User: The target is a tail assembly chaperone from a viral metagenome, possibly just one domain: MPRLTIDLEKSLYPPIEVEIDGKIFVLKKVTQKMLKKIGQLDEEIPKGNLEAAWERLEVLFGPHKIFSNLDIFQVGQIIGFVIKSIMTTDKEEKKASRPEEKKSLS

The starting nanobody, numbered sequentially, is: QVQLVESGGGLVQAGGSLRLSCAASRSILSSHNVGWYRQAPGKQRELVADIRAFLGPKYADSVKGRFTIARDNAKNTAYLQMNSLKPEDTAVYYCNAREYGQPGESLWGQGTQVTVSS

Predicted starting complex, target first:
Amino acid sequence: MPRLTIDLEKSLYPPIEVEIDGKIFVLKKVTQKMLKKIGQLDEEIPKGNLEAAWERLEVLFGPHKIFSNLDIFQVGQIIGFVIKSIMTTDKEEKKASRPEEKKSLS
Amino acid sequence: QVQLVESGGGLVQAGGSLRLSCAASRSILSSHNVGWYRQAPGKQRELVADIRAFLGPKYADSVKGRFTIARDNAKNTAYLQMNSLKPEDTAVYYCNAREYGQPGESLWGQGTQVTVSS
Repeated sequence: MPRLTIDLEKSLYPPIEVEIDGKIFVLKKVTQKMLKKIGQLDEEIPKGNLEAAWERLEVLFGPHKIFSNLDIFQVGQIIGFVIKSIMTTDKEEKKASRPEEKKSLS
Repeated sequence: QVQLVESGGGLVQAGGSLRLSCAASRSILSSHNVGWYRQAPGKQRELVADIRAFLGPKYADSVKGRFTIARDNAKNTAYLQMNSLKPEDTAVYYCNAREYGQPGESLWGQGTQVTVSS
């Protein structure tokens, strides 16, 4: 009988990488659970729960002590980069993306 | 600097419809959450509708089922379709954008007046 096997540890191609002070953090998979948690934490930051900013990194990469060395804007840059990479990965079309061709994604 | 420009406001009779537009001066919608707020005279500014990355649209209870938020990436524009308008919807409507990852940093438009006559 045919069988499909899913590797739960790999879904991104290529993986998203973030380098912080020479250390490379790799995001190989993004689940709905992770994205939902990121969204919940995003809503806490304007309310004054600033620790939620750093918790977003732990959702993506697990805990790491280097994260406490980042300021809130640096954390935001990392999170923004990850979100943008996920949202635009299938939109990057260097070969067919003449400057005027963006309408295929509407 | 990136600017947001609202348009599509005006005077309309109760029960009517309007579509507001929010055009960004640069191509930013692929990297920003976008929302609409409104402020009536003597009242606090309130959220009307918000599009967030990976989460469905969020609406104020007072507009659910009547208003629809959308975006058109090809035109770098967000929209608010307002149907079944009521006099209570009379307000200045503002577009708001927040870069992904930076939810405390807001860009605001200048506002567009919506007046709903009874």

How does it sit?

Reply: It lies against the target's helices. In CDR2, Arg52 forms a salt bridge with target Glu43, Leu55 meets target Gly39, and Phe54 rests on target Leu35, Ile83, Ile86 and Met87. CDR3 reaches target Asp42, Ile45, Pro46, Arg56, Phe73, Gly76 and Ile83. Every structure and binding effect here comes from computer prediction, not measurement. The reference means the best design so far.

User: I'm thinking about p.Lys58Tyr in CDR2, where the lysine grazes target Glu43. Worth it?

Reply: Probably not; binding is predicted to fall. The mutant has no reliable placement. Losing a positive charge near the glutamate may contribute.

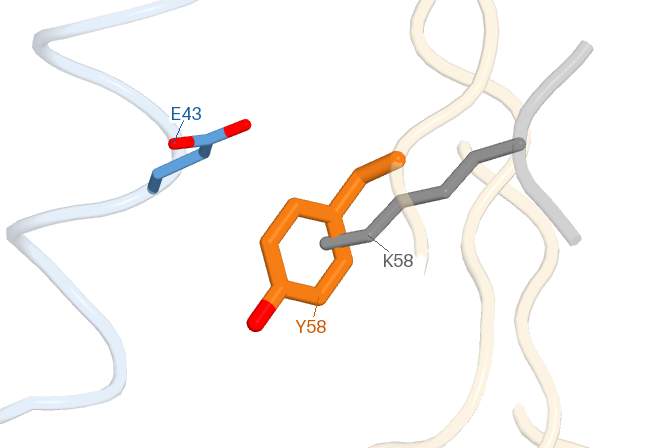
The p.Lys58Tyr site beside target Glu43, with the old side chain gray, the new one orange and target residues blue. Throughout, dashed lines are the polar contacts of just the one model drawn; only those that persist from model to model count as bonds in the text.

User: CDR3's Gln102 hydrogen-bonds to target Phe73's backbone and touches Gly76. Is the effect of p.Gln102Phe on affinity positive, negative or null?

Reply: Positive, as predicted, so it becomes the reference. The ring lies against target Phe73, Gly76 and Gln77. Glycine leaves a flat patch of helix exposed, and covering it probably outweighs the lost hydrogen bond.

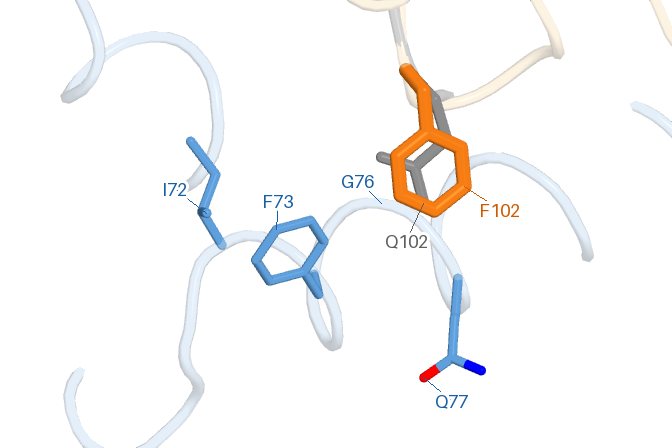
Mutation p.Gln102Phe with target Ile72, Phe73, Gly76 and Gln77.

User: CDR1's Ser30 brushes target Lys84. Tell me plainly whether p.Ser30His helps or harms.

Reply: Neither, really, in the prediction. The histidine finds no lasting partner, suggesting a peripheral position. The reference keeps serine.

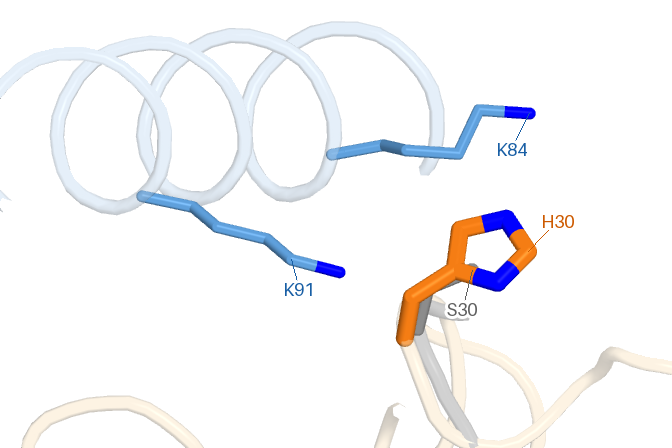
Mutation p.Ser30His with target Lys84 and Lys91.

User: CDR2's Pro57 has no stable target contact. Does p.Pro57Ile undermine what the reference does well?

Reply: No, it builds on it, with better predicted binding, and is kept. Ile57 also stays clear of the target, but binder Phe54 gains target Ile38 and binder Leu55 gains target Glu43. Removing proline's constraint may let the loop settle closer.

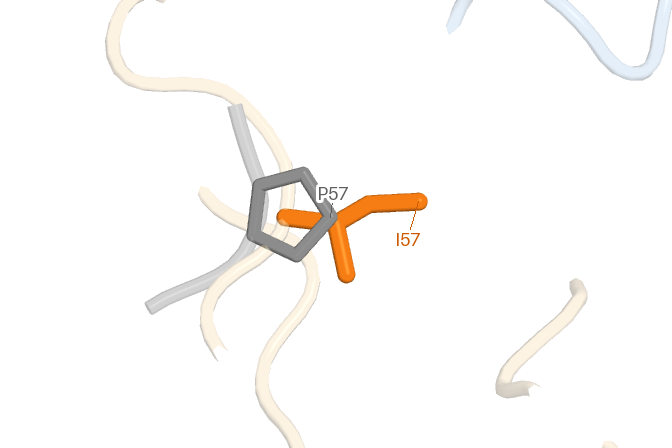
Mutation p.Pro57Ile, with no target residue close enough to draw.

User: Phe102 covers target Phe73, Gly76 and Gln77. Is p.Phe102Asn worthwhile?

Reply: Probably not; predicted binding drops sharply, and no dependable pose emerges. A short polar amide presumably cannot replace the ring's broad surface.

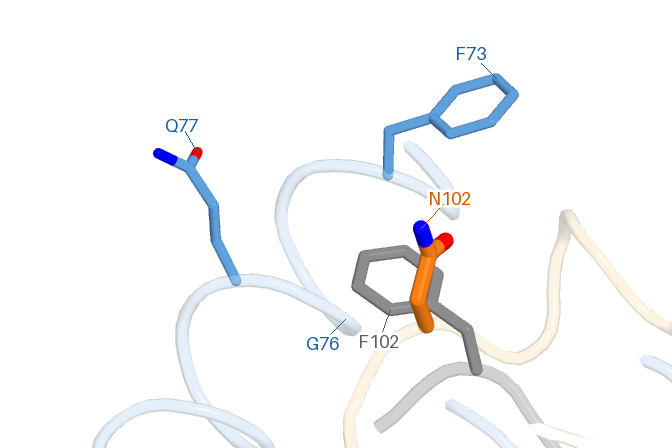
Mutation p.Phe102Asn with target Phe73, Gly76 and Gln77.

User: Gly101's backbone hydrogen-bonds to target Arg56. Is p.Gly101Ser positive, negative or null?

Reply: Strongly negative, by prediction, leaving the placement uncertain. Even a small side chain may crowd the target or disfavor a backbone shape that glycine allows.

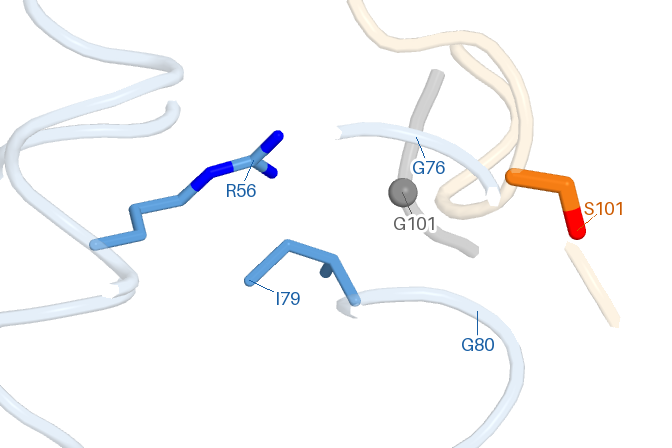
Mutation p.Gly101Ser with target Arg56, Gly76, Ile79 and Gly80.

User: Ser30 skims target Lys84, Phe54 contacts target Leu35, Ile38, Ile83, Ile86 and Met87, and Leu55 meets target Gly39 and Glu43. Do p.Ser30Tyr, p.Phe54Glu and p.Leu55Asp together help or harm?

Reply: They harm predicted binding greatly, and no convincing pose remains. Charge in a hydrophobic patch and an acid beside target Glu43 are plausible causes, though no mutation is isolated.

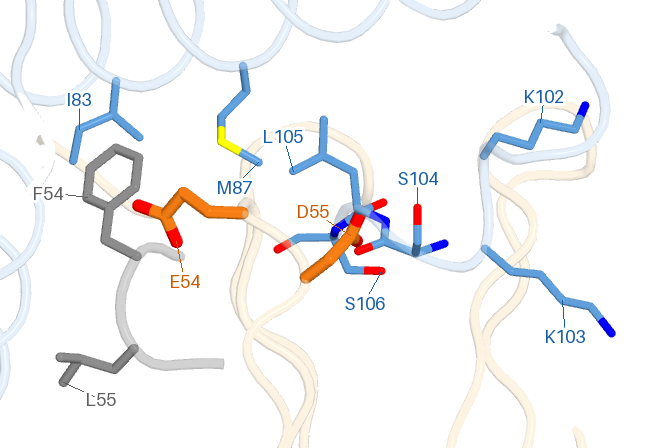
Mutations p.Phe54Glu and p.Leu55Asp laid onto the earlier pose, with target Ile83, Met87 and Lys102 through Ser106.

User: Ser31 rests against target Lys84, Gly104 grazes target Pro46, and Glu105 now lacks a steady partner. Does combining p.Ser31Asn, p.Gly104Phe and p.Glu105Leu undermine the reference?

Reply: No, it builds on it: predicted binding improves, and all three carry forward. Phe104 nestles against target Ile45, Ile72 and Phe73, Leu105 brushes target Phe73, and Asn31 makes no lasting contact. The new hydrophobic packing is a likely contributor, but the credit cannot be divided.

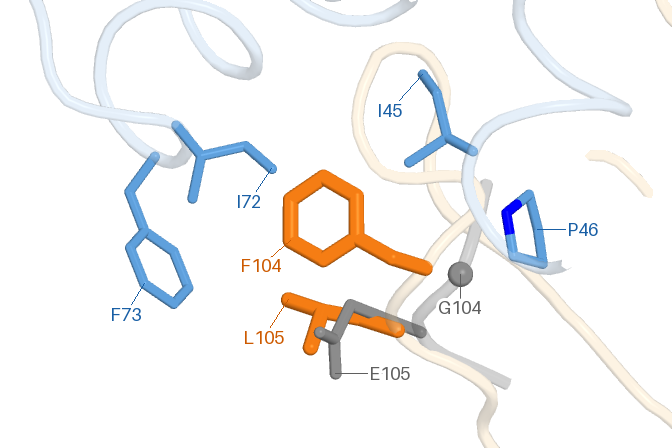
Mutations p.Gly104Phe and p.Glu105Leu with target Ile45, Pro46, Ile72 and Phe73.

User: I'm considering p.Phe102Leu, replacing the ring on target Phe73, Gly76 and Gln77. Worth it?

Reply: Probably not; a large loss is predicted. Leucine keeps target Phe73 and Gly76 but loses Gln77. Hydrophobicity alone seems insufficient, so the ring's flatness and reach probably matter.

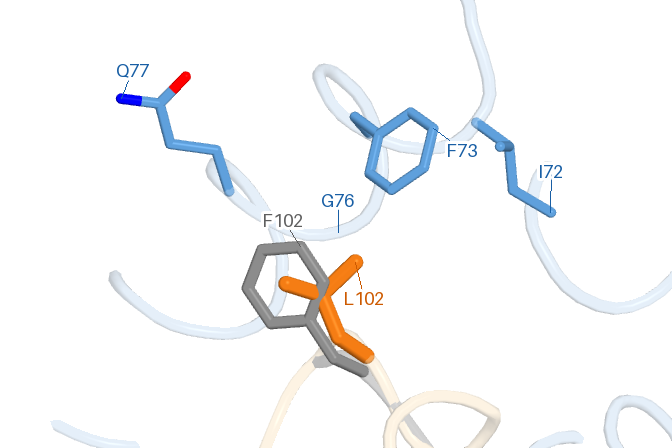
Mutation p.Phe102Leu with target Ile72, Phe73, Gly76 and Gln77.

User: Given Gly101's backbone bond to target Arg56, is p.Gly101Asp positive, negative or null?

Reply: Markedly negative in the prediction, with no trustworthy pose. Aspartate could in principle pair with arginine, but as with serine, fitting a side chain seems to be the obstacle.

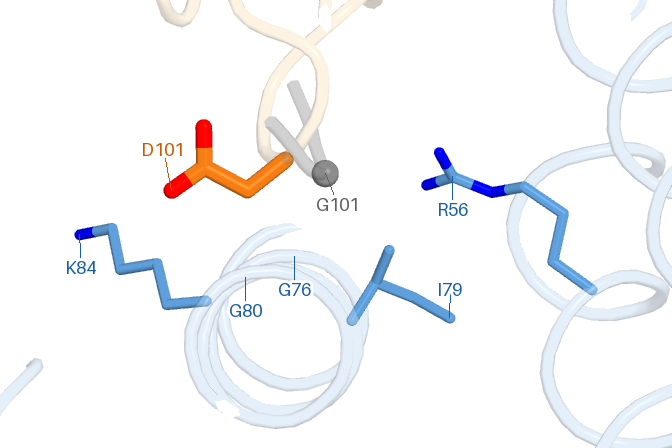
Mutation p.Gly101Asp with target Arg56, Gly76, Ile79, Gly80 and Lys84.

User: Asn31 has no firm contact, Ala53 grazes target Ile83, and Pro103 sits against target Asp42, Ile45 and Pro46. Plainly, do p.Asn31Asp, p.Ala53Val and p.Pro103Ala together help or harm?

Reply: They harm; predicted binding is much weaker and the pose shifts. Asp31 stays unengaged, Val53 reaches target Met87, and Ala103 loses target Asp42. Binder Asn33 hydrogen-bonds to that aspartate, while binder Tyr37 bonds to target Glu43's backbone and touches Lys47.

However, binder Arg52 loses its salt bridge, Phe54 loses target Ile38, and Leu55 loses target Gly39. The new contacts apparently cannot compensate.

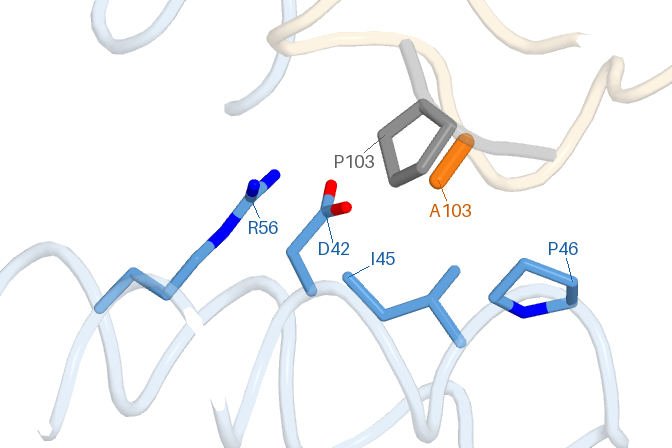
The p.Pro103Ala site in the combined mutant, with target Asp42, Ile45, Pro46 and Arg56.

User: Does p.Pro103Ala alone, at that contact with target Asp42, Ile45 and Pro46, undermine the reference?

Reply: Yes, it undermines predicted binding severely. The pose shifts again, and alanine retains only target Ile45. Proline probably supplies both packing and loop rigidity, and its loss could suffice to explain the previous result.

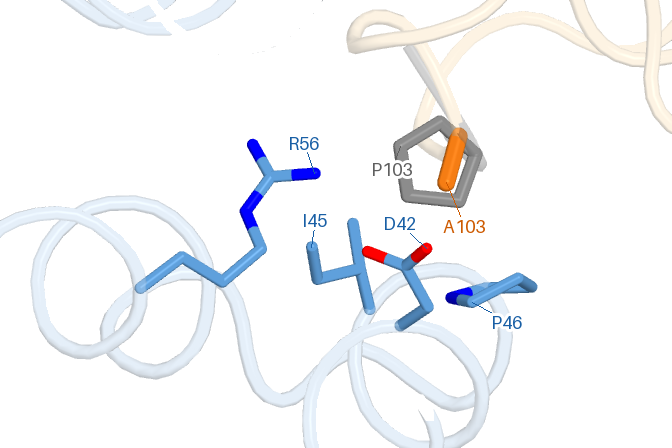
Mutation p.Pro103Ala alone, with target Asp42, Ile45, Pro46 and Arg56.

User: What about p.Gly101Thr, where the backbone bonds to target Arg56? Worth it?

Reply: Probably not; binding is expected to fall steeply, and the placement is unresolved. Branched threonine likely meets the same limits on space or backbone shape as serine and aspartate.

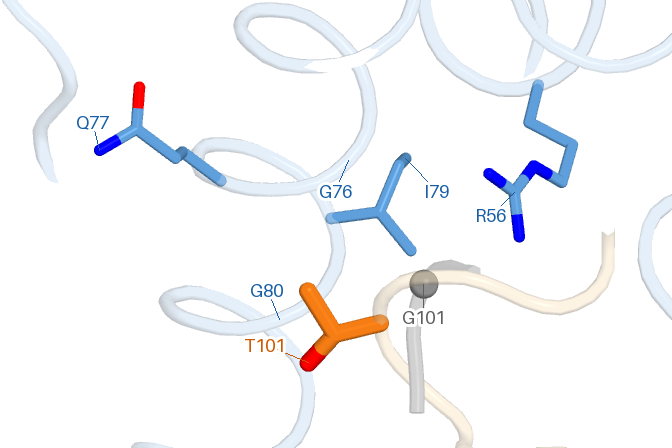
Mutation p.Gly101Thr with target Arg56, Gly76, Gln77, Ile79 and Gly80.

User: CDR3's Glu99 makes no consistent target contact. Is p.Glu99Asp positive, negative or null?

Reply: Negative, by a wide predicted margin. Asp99 has no steady contact either, yet the pose moves and binder Tyr100 gains target Met87. The contacts don't explain the loss; perhaps glutamate's length supports the loop.

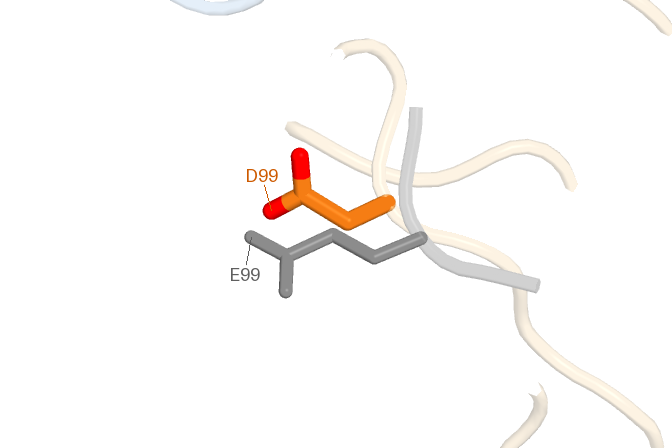
Mutation p.Glu99Asp, with no target residue close enough to draw.

User: Leu55 now lies against target Lys36, Gly39 and Glu43. Does p.Leu55Arg help or harm?

Reply: It harms predicted binding. Arginine forms no lasting contact, even with target Glu43, and binder Phe54 loses target Ile38. Leucine's compact nonpolar shape probably helps seat CDR2.

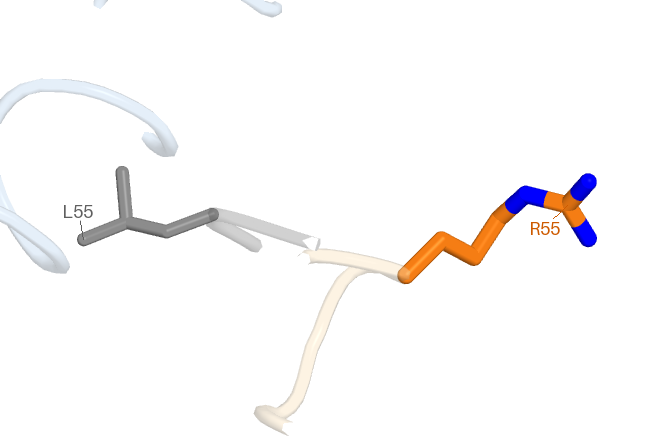
Mutation p.Leu55Arg, with the old binder laid onto the new pose and no target residue close enough to draw.

User: Ala53 skims target Ile83, Gly101 bonds to target Arg56, and Pro103 meets target Asp42, Ile45 and Pro46. Does combining p.Ala53Glu, p.Gly101Phe and p.Pro103Gly undermine the reference?

Reply: Yes, predicted binding is far poorer, without a credible pose. Bulk at 101 and flexibility at 103 are suspects, given the single mutants, but each mutation's share is unknown.

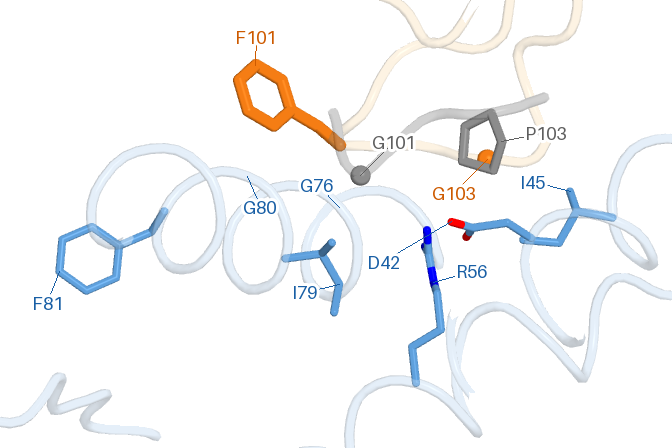
Mutations p.Gly101Phe and p.Pro103Gly with target Asp42, Ile45, Arg56, Gly76, Ile79, Gly80 and Phe81.

User: Which design comes out best?

Reply: The one carrying p.Ser31Asn, p.Pro57Ile, p.Gln102Phe, p.Gly104Phe and p.Glu105Leu. It is predicted to bind far better than the start, with moderate confidence in the interface.

Its sequence is: QVQLVESGGGLVQAGGSLRLSCAASRSILSNHNVGWYRQAPGKQRELVADIRAFLGIKYADSVKGRFTIARDNAKNTAYLQMNSLKPEDTAVYYCNAREYGFPFLSLWGQGTQVTVSS

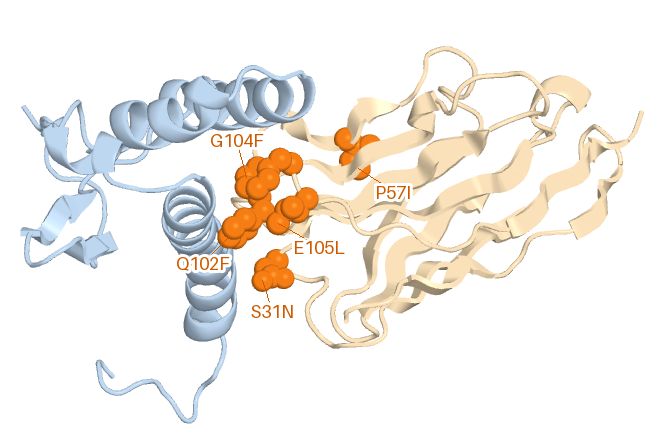
The final complex, with the target pale blue, the binder pale orange and side chains differing from the start as orange spheres.

User: What does this target want from a binder?

Reply: The predictions favor hydrophobic packing from CDR2 and CDR3. In CDR2, Phe54 covers target Leu35, Ile38, Ile83 and Ile86, nonpolar Leu55 lies beside it, and positively charged Arg52 pairs with target Glu43. Isoleucine is preferred to proline at 57.

In CDR3, they favor glycine at 101 beside target Arg56, an aromatic ring at 102 over target Gly76, and proline at 103 against target Asp42, Ile45 and Pro46. Tyr100 touches target Ile83 and Phe104 covers target Ile45, Ile72 and Phe73, though neither is tested alone.

They argue against side chains at binder position 101, replacing Phe102 or Pro103 with something smaller, charge at 55 and probably 54, tyrosine at 58, and shortening Glu99, even though it has no steady hold on the target.